Editing a minibinder against serine acetyltransferase

The target is serine acetyltransferase from Bacteroidia.

Target sequence: MHTKEDKYIRFIRLYCKLFSWRVTKPIAKTLYWLNRLVFSCDIPCSVKIGKNLHLPHFGLGVVVHPRTIIGNNVKIYQQVTIGVRKPGISSTISIGNDVILGAGCKILGCGEMSIGNNVKVGANSVVLHSVPDNVTVTGIPAKIVEK

Starting binder: WERQREMMEIIDQLMEALEKLIKAVEKIEDGDDDDDDDGEEKIKQSIKQVQIKMIELIIAVLR

Predicted structure:
Amino acid sequence: MHTKEDKYIRFIRLYCKLFSWRVTKPIAKTLYWLNRLVFSCDIPCSVKIGKNLHLPHFGLGVVVHPRTIIGNNVKIYQQVTIGVRKPGISSTISIGNDVILGAGCKILGCGEMSIGNNVKVGANSVVLHSVPDNVTVTGIPAKIVEK
Amino acid sequence: WERQREMMEIIDQLMEALEKLIKAVEKIEDGDDDDDDDGEEKIKQSIKQVQIKMIELIIAVLR
Repeated sequence: MHTKEDKYIRFIRLYCKLFSWRVTKPIAKTLYWLNRLVFSCDIPCSVKIGKNLHLPHFGLGVVVHPRTIIGNNVKIYQQVTIGVRKPGISSTISIGNDVILGAGCKILGCGEMSIGNNVKVGANSVVLHSVPDNVTVTGIPAKIVEK
Repeated sequence: WERQREMMEIIDQLMEALEKLIKAVEKIEDGDDDDDDDGEEKIKQSIKQVQIKMIELIIAVLR
């Protein structure tokens, strides 16, 4: 019974709930922009967020692509970009469970891209391709770290 | 930092207002309210409270 959701994530969930209703959608949009003004964190209401997301430093400099799915127990450090490599290609980015995205890393999808479960992405790494479960990747471009 | 603490207090109050607004909208979706004017008025009042807290937050950020 020690599962705690970050208060900041709960704030985001509350105003994104309002996005689903026509009468309250303008308020949700305003709060999304206010969140960017106050915390410099860009997580669109379309992003699906699993349980226990952790955003150190209130997600400072975090930008998440609208077509992103985030699993459970994920930690996203500051200045992480989840984005796409080629504008104009429809992309969906899936982040698995128990993933750590190191500070400043870039997850850049092209089409369907997935980060597996129990993955660690090194700080300032650039991930250009899907990553299998249970690995650590680092570097530019990111590669699986050998034992 | 004292200003960061003030901003978090306003965010707590904003979250309370958001919860009330969500409840008011969910009650109307129930469709079982014989006094529909009361339901709509509660949504309007809840929206006003959210707007007041958003303005307070903007002022705190700009100070």

All structures and binding effects here are computed estimates that experiments would have to confirm.

Each mutant is compared with the parent sequence, the best design so far. Binder Leu14, in the first helix, packs against target Phe11. Should L14R be labelled a gain, a loss or neutral for binding?

Result: A large predicted loss. The mutant has no convincing bound structure. Arginine probably puts a charge where the aromatic ring needs a nonpolar partner.

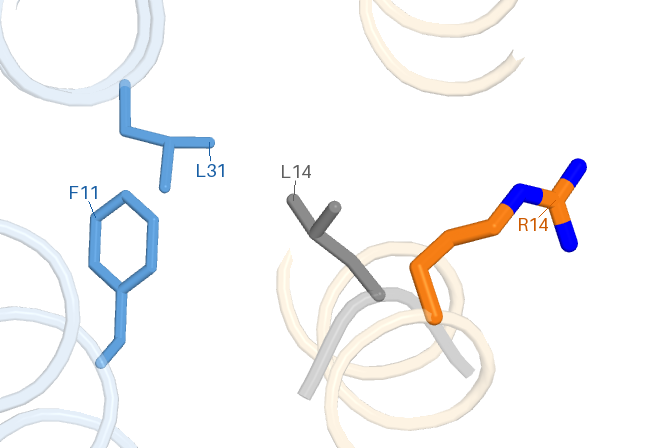
L14R near target Phe11 and Leu31, with the old side chain in gray, the new one in orange and target residues in blue. Each close-up shows one of several predicted models, with close polar atoms joined by dashes; the discussion ignores those that don't recur across predictions.

Binder Val25, further along that helix, rests on target Trp21. Does V25K rate as positive, negative or null for affinity?

Result: Strongly negative, the prediction says. No reliable binding arrangement emerges. A long, charged lysine is likely a poor substitute for a compact hydrophobic group against the tryptophan.

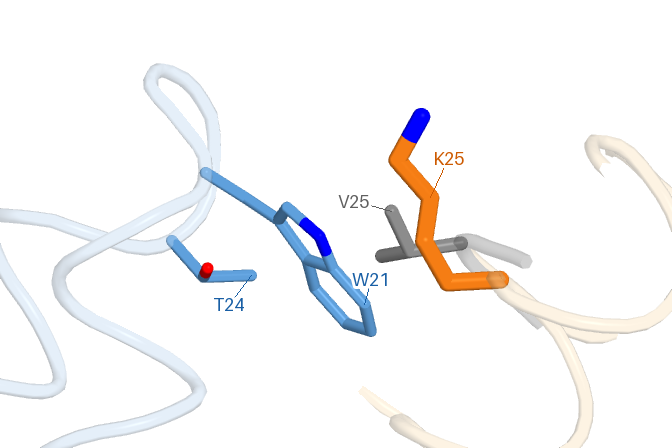
V25K with target Trp21 and Thr24.

Binder Val61, near the end of the second helix, only grazes target Val38. Would the V61E mutant outcompete the parent sequence for the target?

Result: No, it is predicted to lose. Glu61 merely brushes target Leu37 and Val38. Elsewhere, binder Val50 replaces Ile47 against target Ile27, and binder Leu14 loses target Phe11. The carboxylate probably pays for sitting beside hydrophobic residues without adding useful packing.

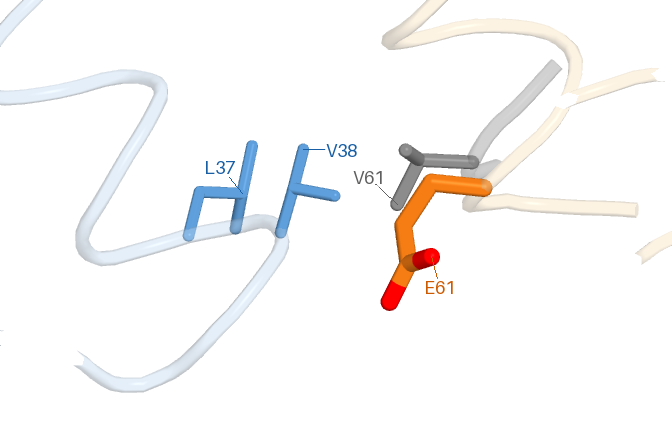
V61E with target Leu37 and Val38.

Does V61H, replacing that same lightly touching valine, improve complementarity with the target?

Result: Yes, predicted binding improves, and V61H joins the parent sequence. His61 packs against target Val38, perhaps because its largely uncharged ring offers more reach and surface than valine. Binder Val50 again replaces Ile47 against target Ile27, but the glutamate mutant shares that shift, so it is unlikely to explain the gain.

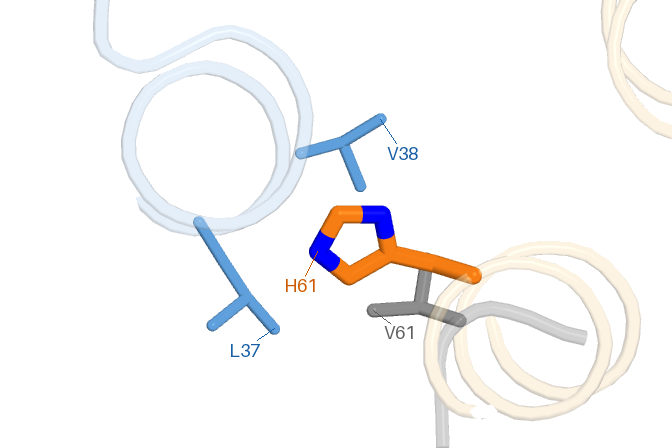
V61H with target Leu37 and Val38.

Binder Glu19, in the first helix, lies against target Leu14, and in the starting design it also pairs with target Arg10. Could you tell whether E19S makes a weaker binder?

Result: Not weaker, just about equivalent in the model, so Glu19 stays. Ser19 makes only glancing contact with target Arg10 and Leu14, which suggests that the glutamate's interactions add little.

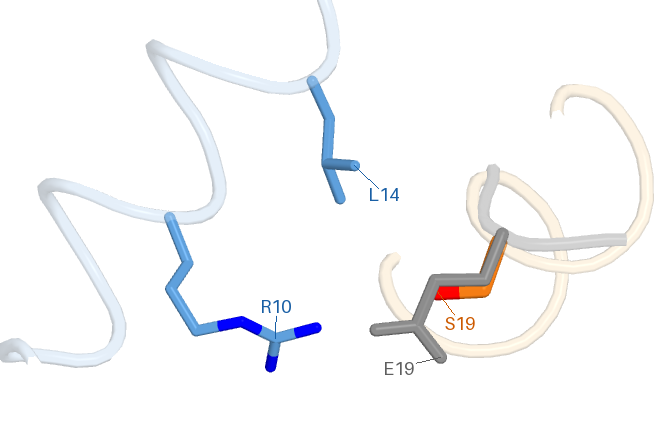
E19S with target Arg10 and Leu14.

Binder Met8, early in the first helix, packs against Phe58 in a target loop. Suppose someone swaps in M8L: is that an upgrade?

Result: No, the prediction is more of a wash, and Met8 is kept. The shorter leucine makes no lasting contact with the target, so the Phe58 contact seems dispensable.

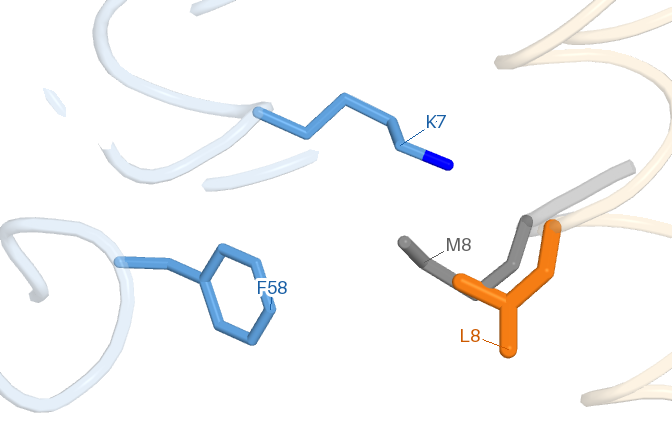
M8L with target Lys7 and Phe58.

Binder Val50, in the second helix, sits against target Ile27 and Leu31. Which label fits V50M: gain, loss or neutral?

Result: A large loss in predicted binding. The model cannot place this mutant on the target with confidence. Methionine is also hydrophobic, so shape is the likely problem: its longer side chain may not fit the space that valine fills.

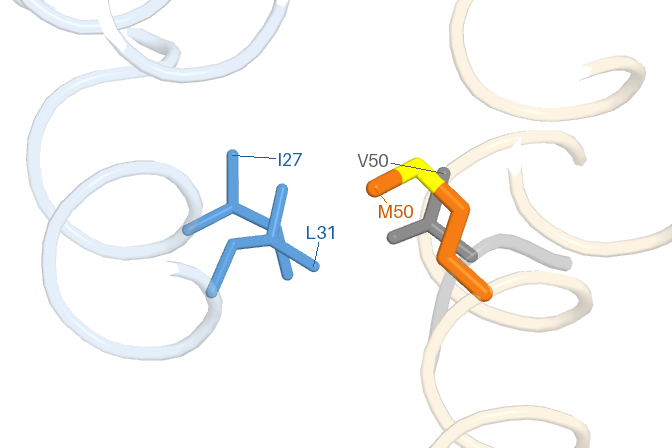
V50M with target Ile27 and Leu31.

Binder His61 now packs against target Val38. Would you rate H61A as positive, negative or null for affinity?

Result: Negative, by the computed estimate, so histidine remains. Ala61 has no steady contact with the target. Together with the valine and glutamate versions, this suggests that the position rewards reaching Val38 without bringing a negative charge.

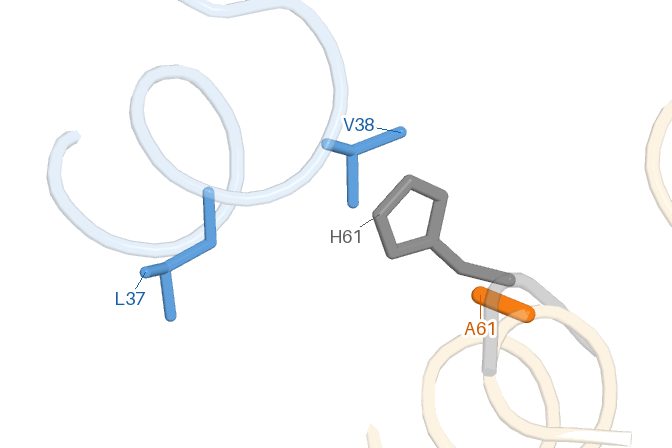
H61A with target Leu37 and Val38.

Binder Ile22, in the first helix, nestles among target Leu14, Lys17, Leu18 and Trp21. Would the I22W mutant beat the parent sequence to the target?

Result: No, it is expected to lose by a wide margin. No dependable complex is found. Isoleucine is already closely surrounded, and the bulky indole probably cannot fit without pushing the helices apart.

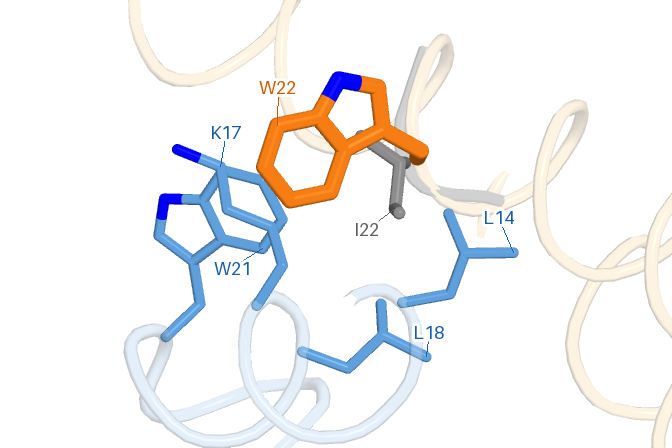
I22W laid onto the earlier design's pose, with target Leu14, Lys17, Leu18 and Trp21.

Binder Met15, in the first helix, contacts target Lys7, Arg10, Phe11 and Leu14. Does M15V make the interface more complementary?

Result: Yes, modelled binding improves, and M15V is carried forward. Val15 keeps target Lys7, Arg10 and Phe11 but gives up Leu14. Binder Met7 now meets target Phe39, and binder Ile11 meets target Lys7. Meanwhile, binder Leu18 loses target Phe11, and binder Glu19 loses target Leu14. The smaller side chain may let the early part of the helix settle closer, although this mixed exchange does not establish a cause.

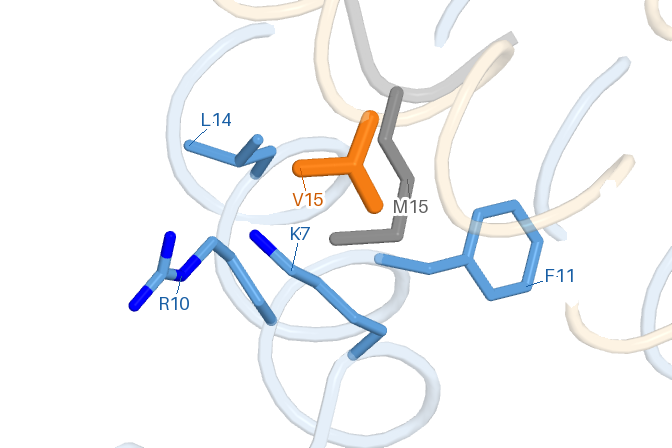
M15V with target Lys7, Arg10, Phe11 and Leu14.

Binder Ile52, in the second helix, makes no sustained contact with the target. Might I52A leave the binder weaker?

Result: No, predicted binding is about equivalent, and the edit is not kept. Ala52 also stays clear of the target, which probably explains the tolerance. The contacts of binder Met7 with target Phe39 and binder Val15 with target Lys7 drop away at no evident cost.

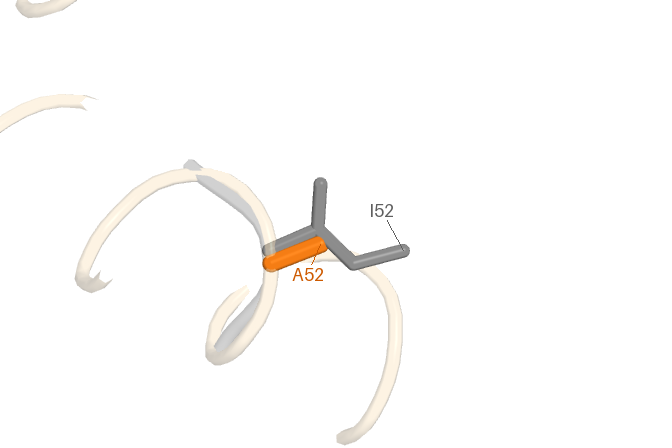
I52A, with no target residue close enough to draw.

Binder Ile58, late in the second helix, packs against target Leu34 and Leu37. If someone swaps in I58K, is binding upgraded?

Result: No, the model calls it a downgrade. Lys58 retains target Leu37 but not Leu34, and binder Val15 loses target Lys7. A charged group is probably unwelcome beside these leucines.

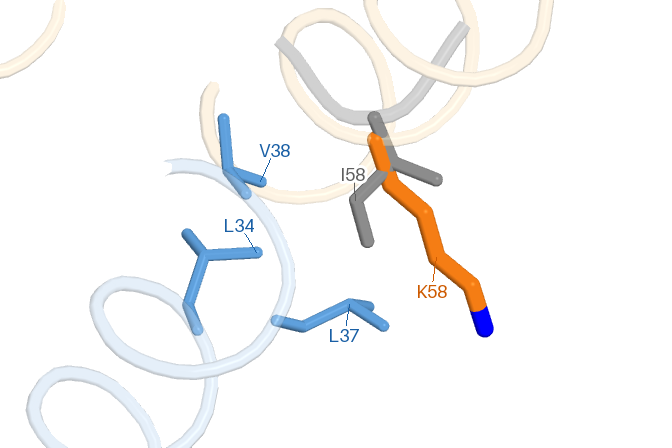
I58K with target Leu34, Leu37 and Val38.

Starting again from Ile58 against target Leu34 and Leu37, is I58L a gain, a loss or neutral?

Result: Neutral in the prediction, so isoleucine stays. Leu58, like the lysine, packs only on target Leu37. Losing Leu34 is evidently tolerable, which points to charge as the likelier problem with lysine.

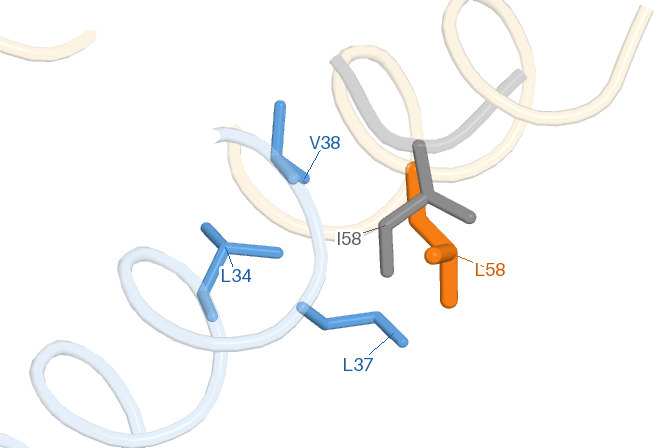
I58L with target Leu34, Leu37 and Val38.

Binder Glu26, in the first helix, forms a salt bridge with target Lys17 and leans on target Trp21. How does E26R rate for affinity: positive, negative or null?

Result: Null, as computed, and Glu26 is retained. Arg26 puts a positive charge near target Lys17 but still packs on Trp21, and binder Glu29 gains a hydrogen bond to that tryptophan. The new bond may compensate, or water may screen the charges enough that the salt bridge is worth little.

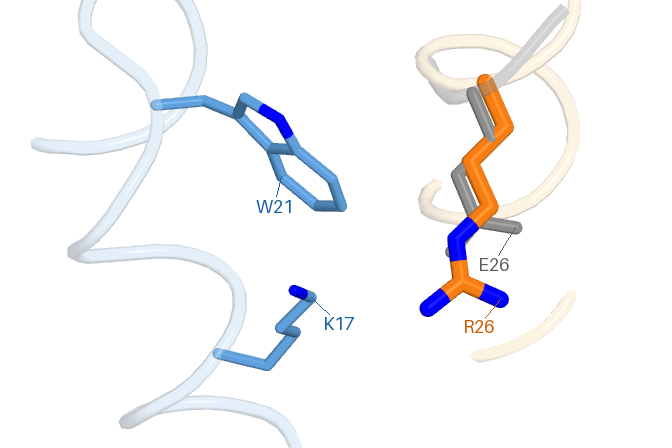
E26R with target Lys17 and Trp21.

Binder Trp1, in a loop at the start of the chain, has no stable contact with the target. Would the W1S mutant outcompete the parent sequence?

Result: Yes, it is predicted to, and W1S enters the parent sequence. Ser1 does not engage the target either, while binder Glu19 regains its packing on target Leu14. These contacts do not clearly explain the gain.

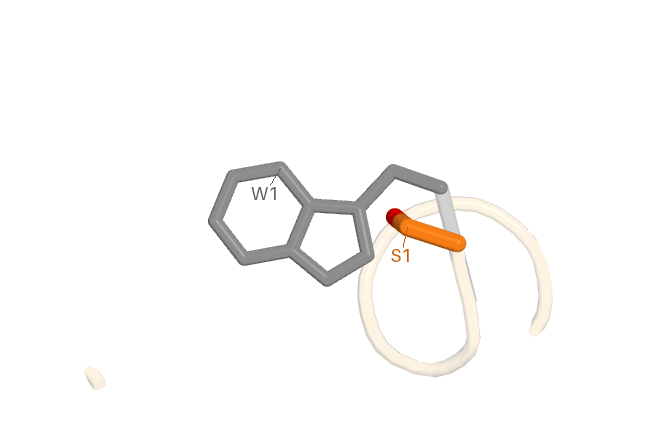
W1S, with no target residue close enough to draw.

Binder Ile55, in the second helix, has no consistent target partner. Does I55K improve the fit to the target?

Result: No, predicted binding is essentially unchanged, and Ile55 stays. Lys55 also makes no steady target contact, so its charge can probably remain in water.

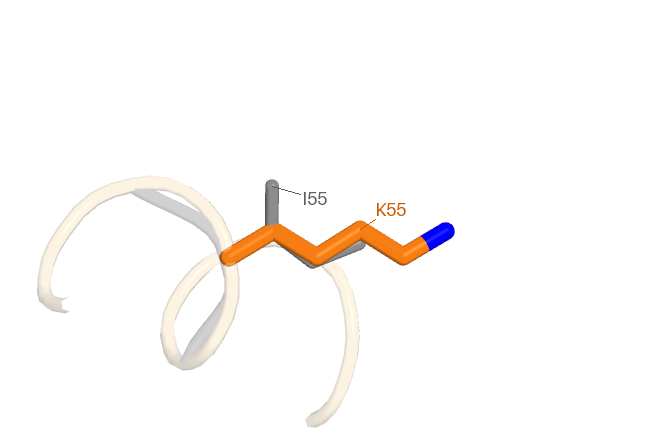
I55K, with no target residue close enough to draw.

The best design overall carries W1S, M15V and V61H. It is predicted to bind far better than the starting binder, with a confidently modelled interface.

Final binder: SERQREMMEIIDQLVEALEKLIKAVEKIEDGDDDDDDDGEEKIKQSIKQVQIKMIELIIAHLR

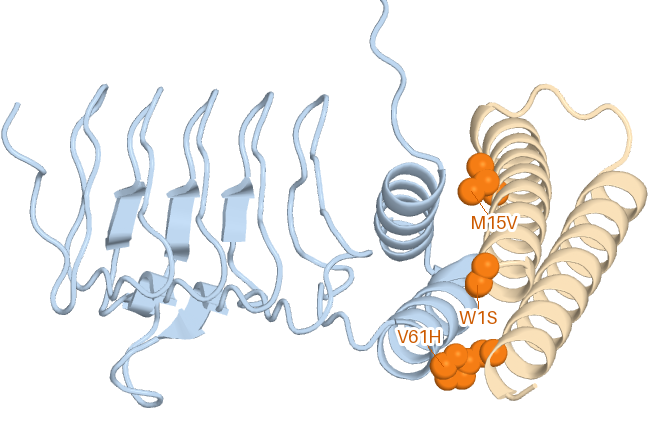
The whole final complex, with the target in pale blue, the binder in pale orange and the side chains that differ from the start as orange spheres.

For this target, the predictions favor close-fitting hydrophobic side chains on both binder helices. In the first helix, they favor Leu14 against target Phe11 and Leu31, valine over methionine at binder position 15, Ile22 among target Leu14, Lys17, Leu18 and Trp21, and Val25 on target Trp21. In the second, they favor a compact Val50 against target Ile27 and Leu31, isoleucine or leucine at position 58, and His61 reaching target Val38. Binder Ile11, Leu18, Leu21, Met54 and Leu57 also pack into the modelled interface, but their importance is untested.

The predictions disfavor positive charge at binder positions 14, 25 and 58, glutamate or alanine at 61, and the larger side chains tried at 22 and 50. Binder positions 8, 19, 26, 52 and 55 tolerate the edits tried, and serine is preferred to tryptophan at position 1 for unclear reasons. Overall, the model favors nonpolar packing of the right size and appears to depend much less on the salt bridges to target Arg10 and Lys17.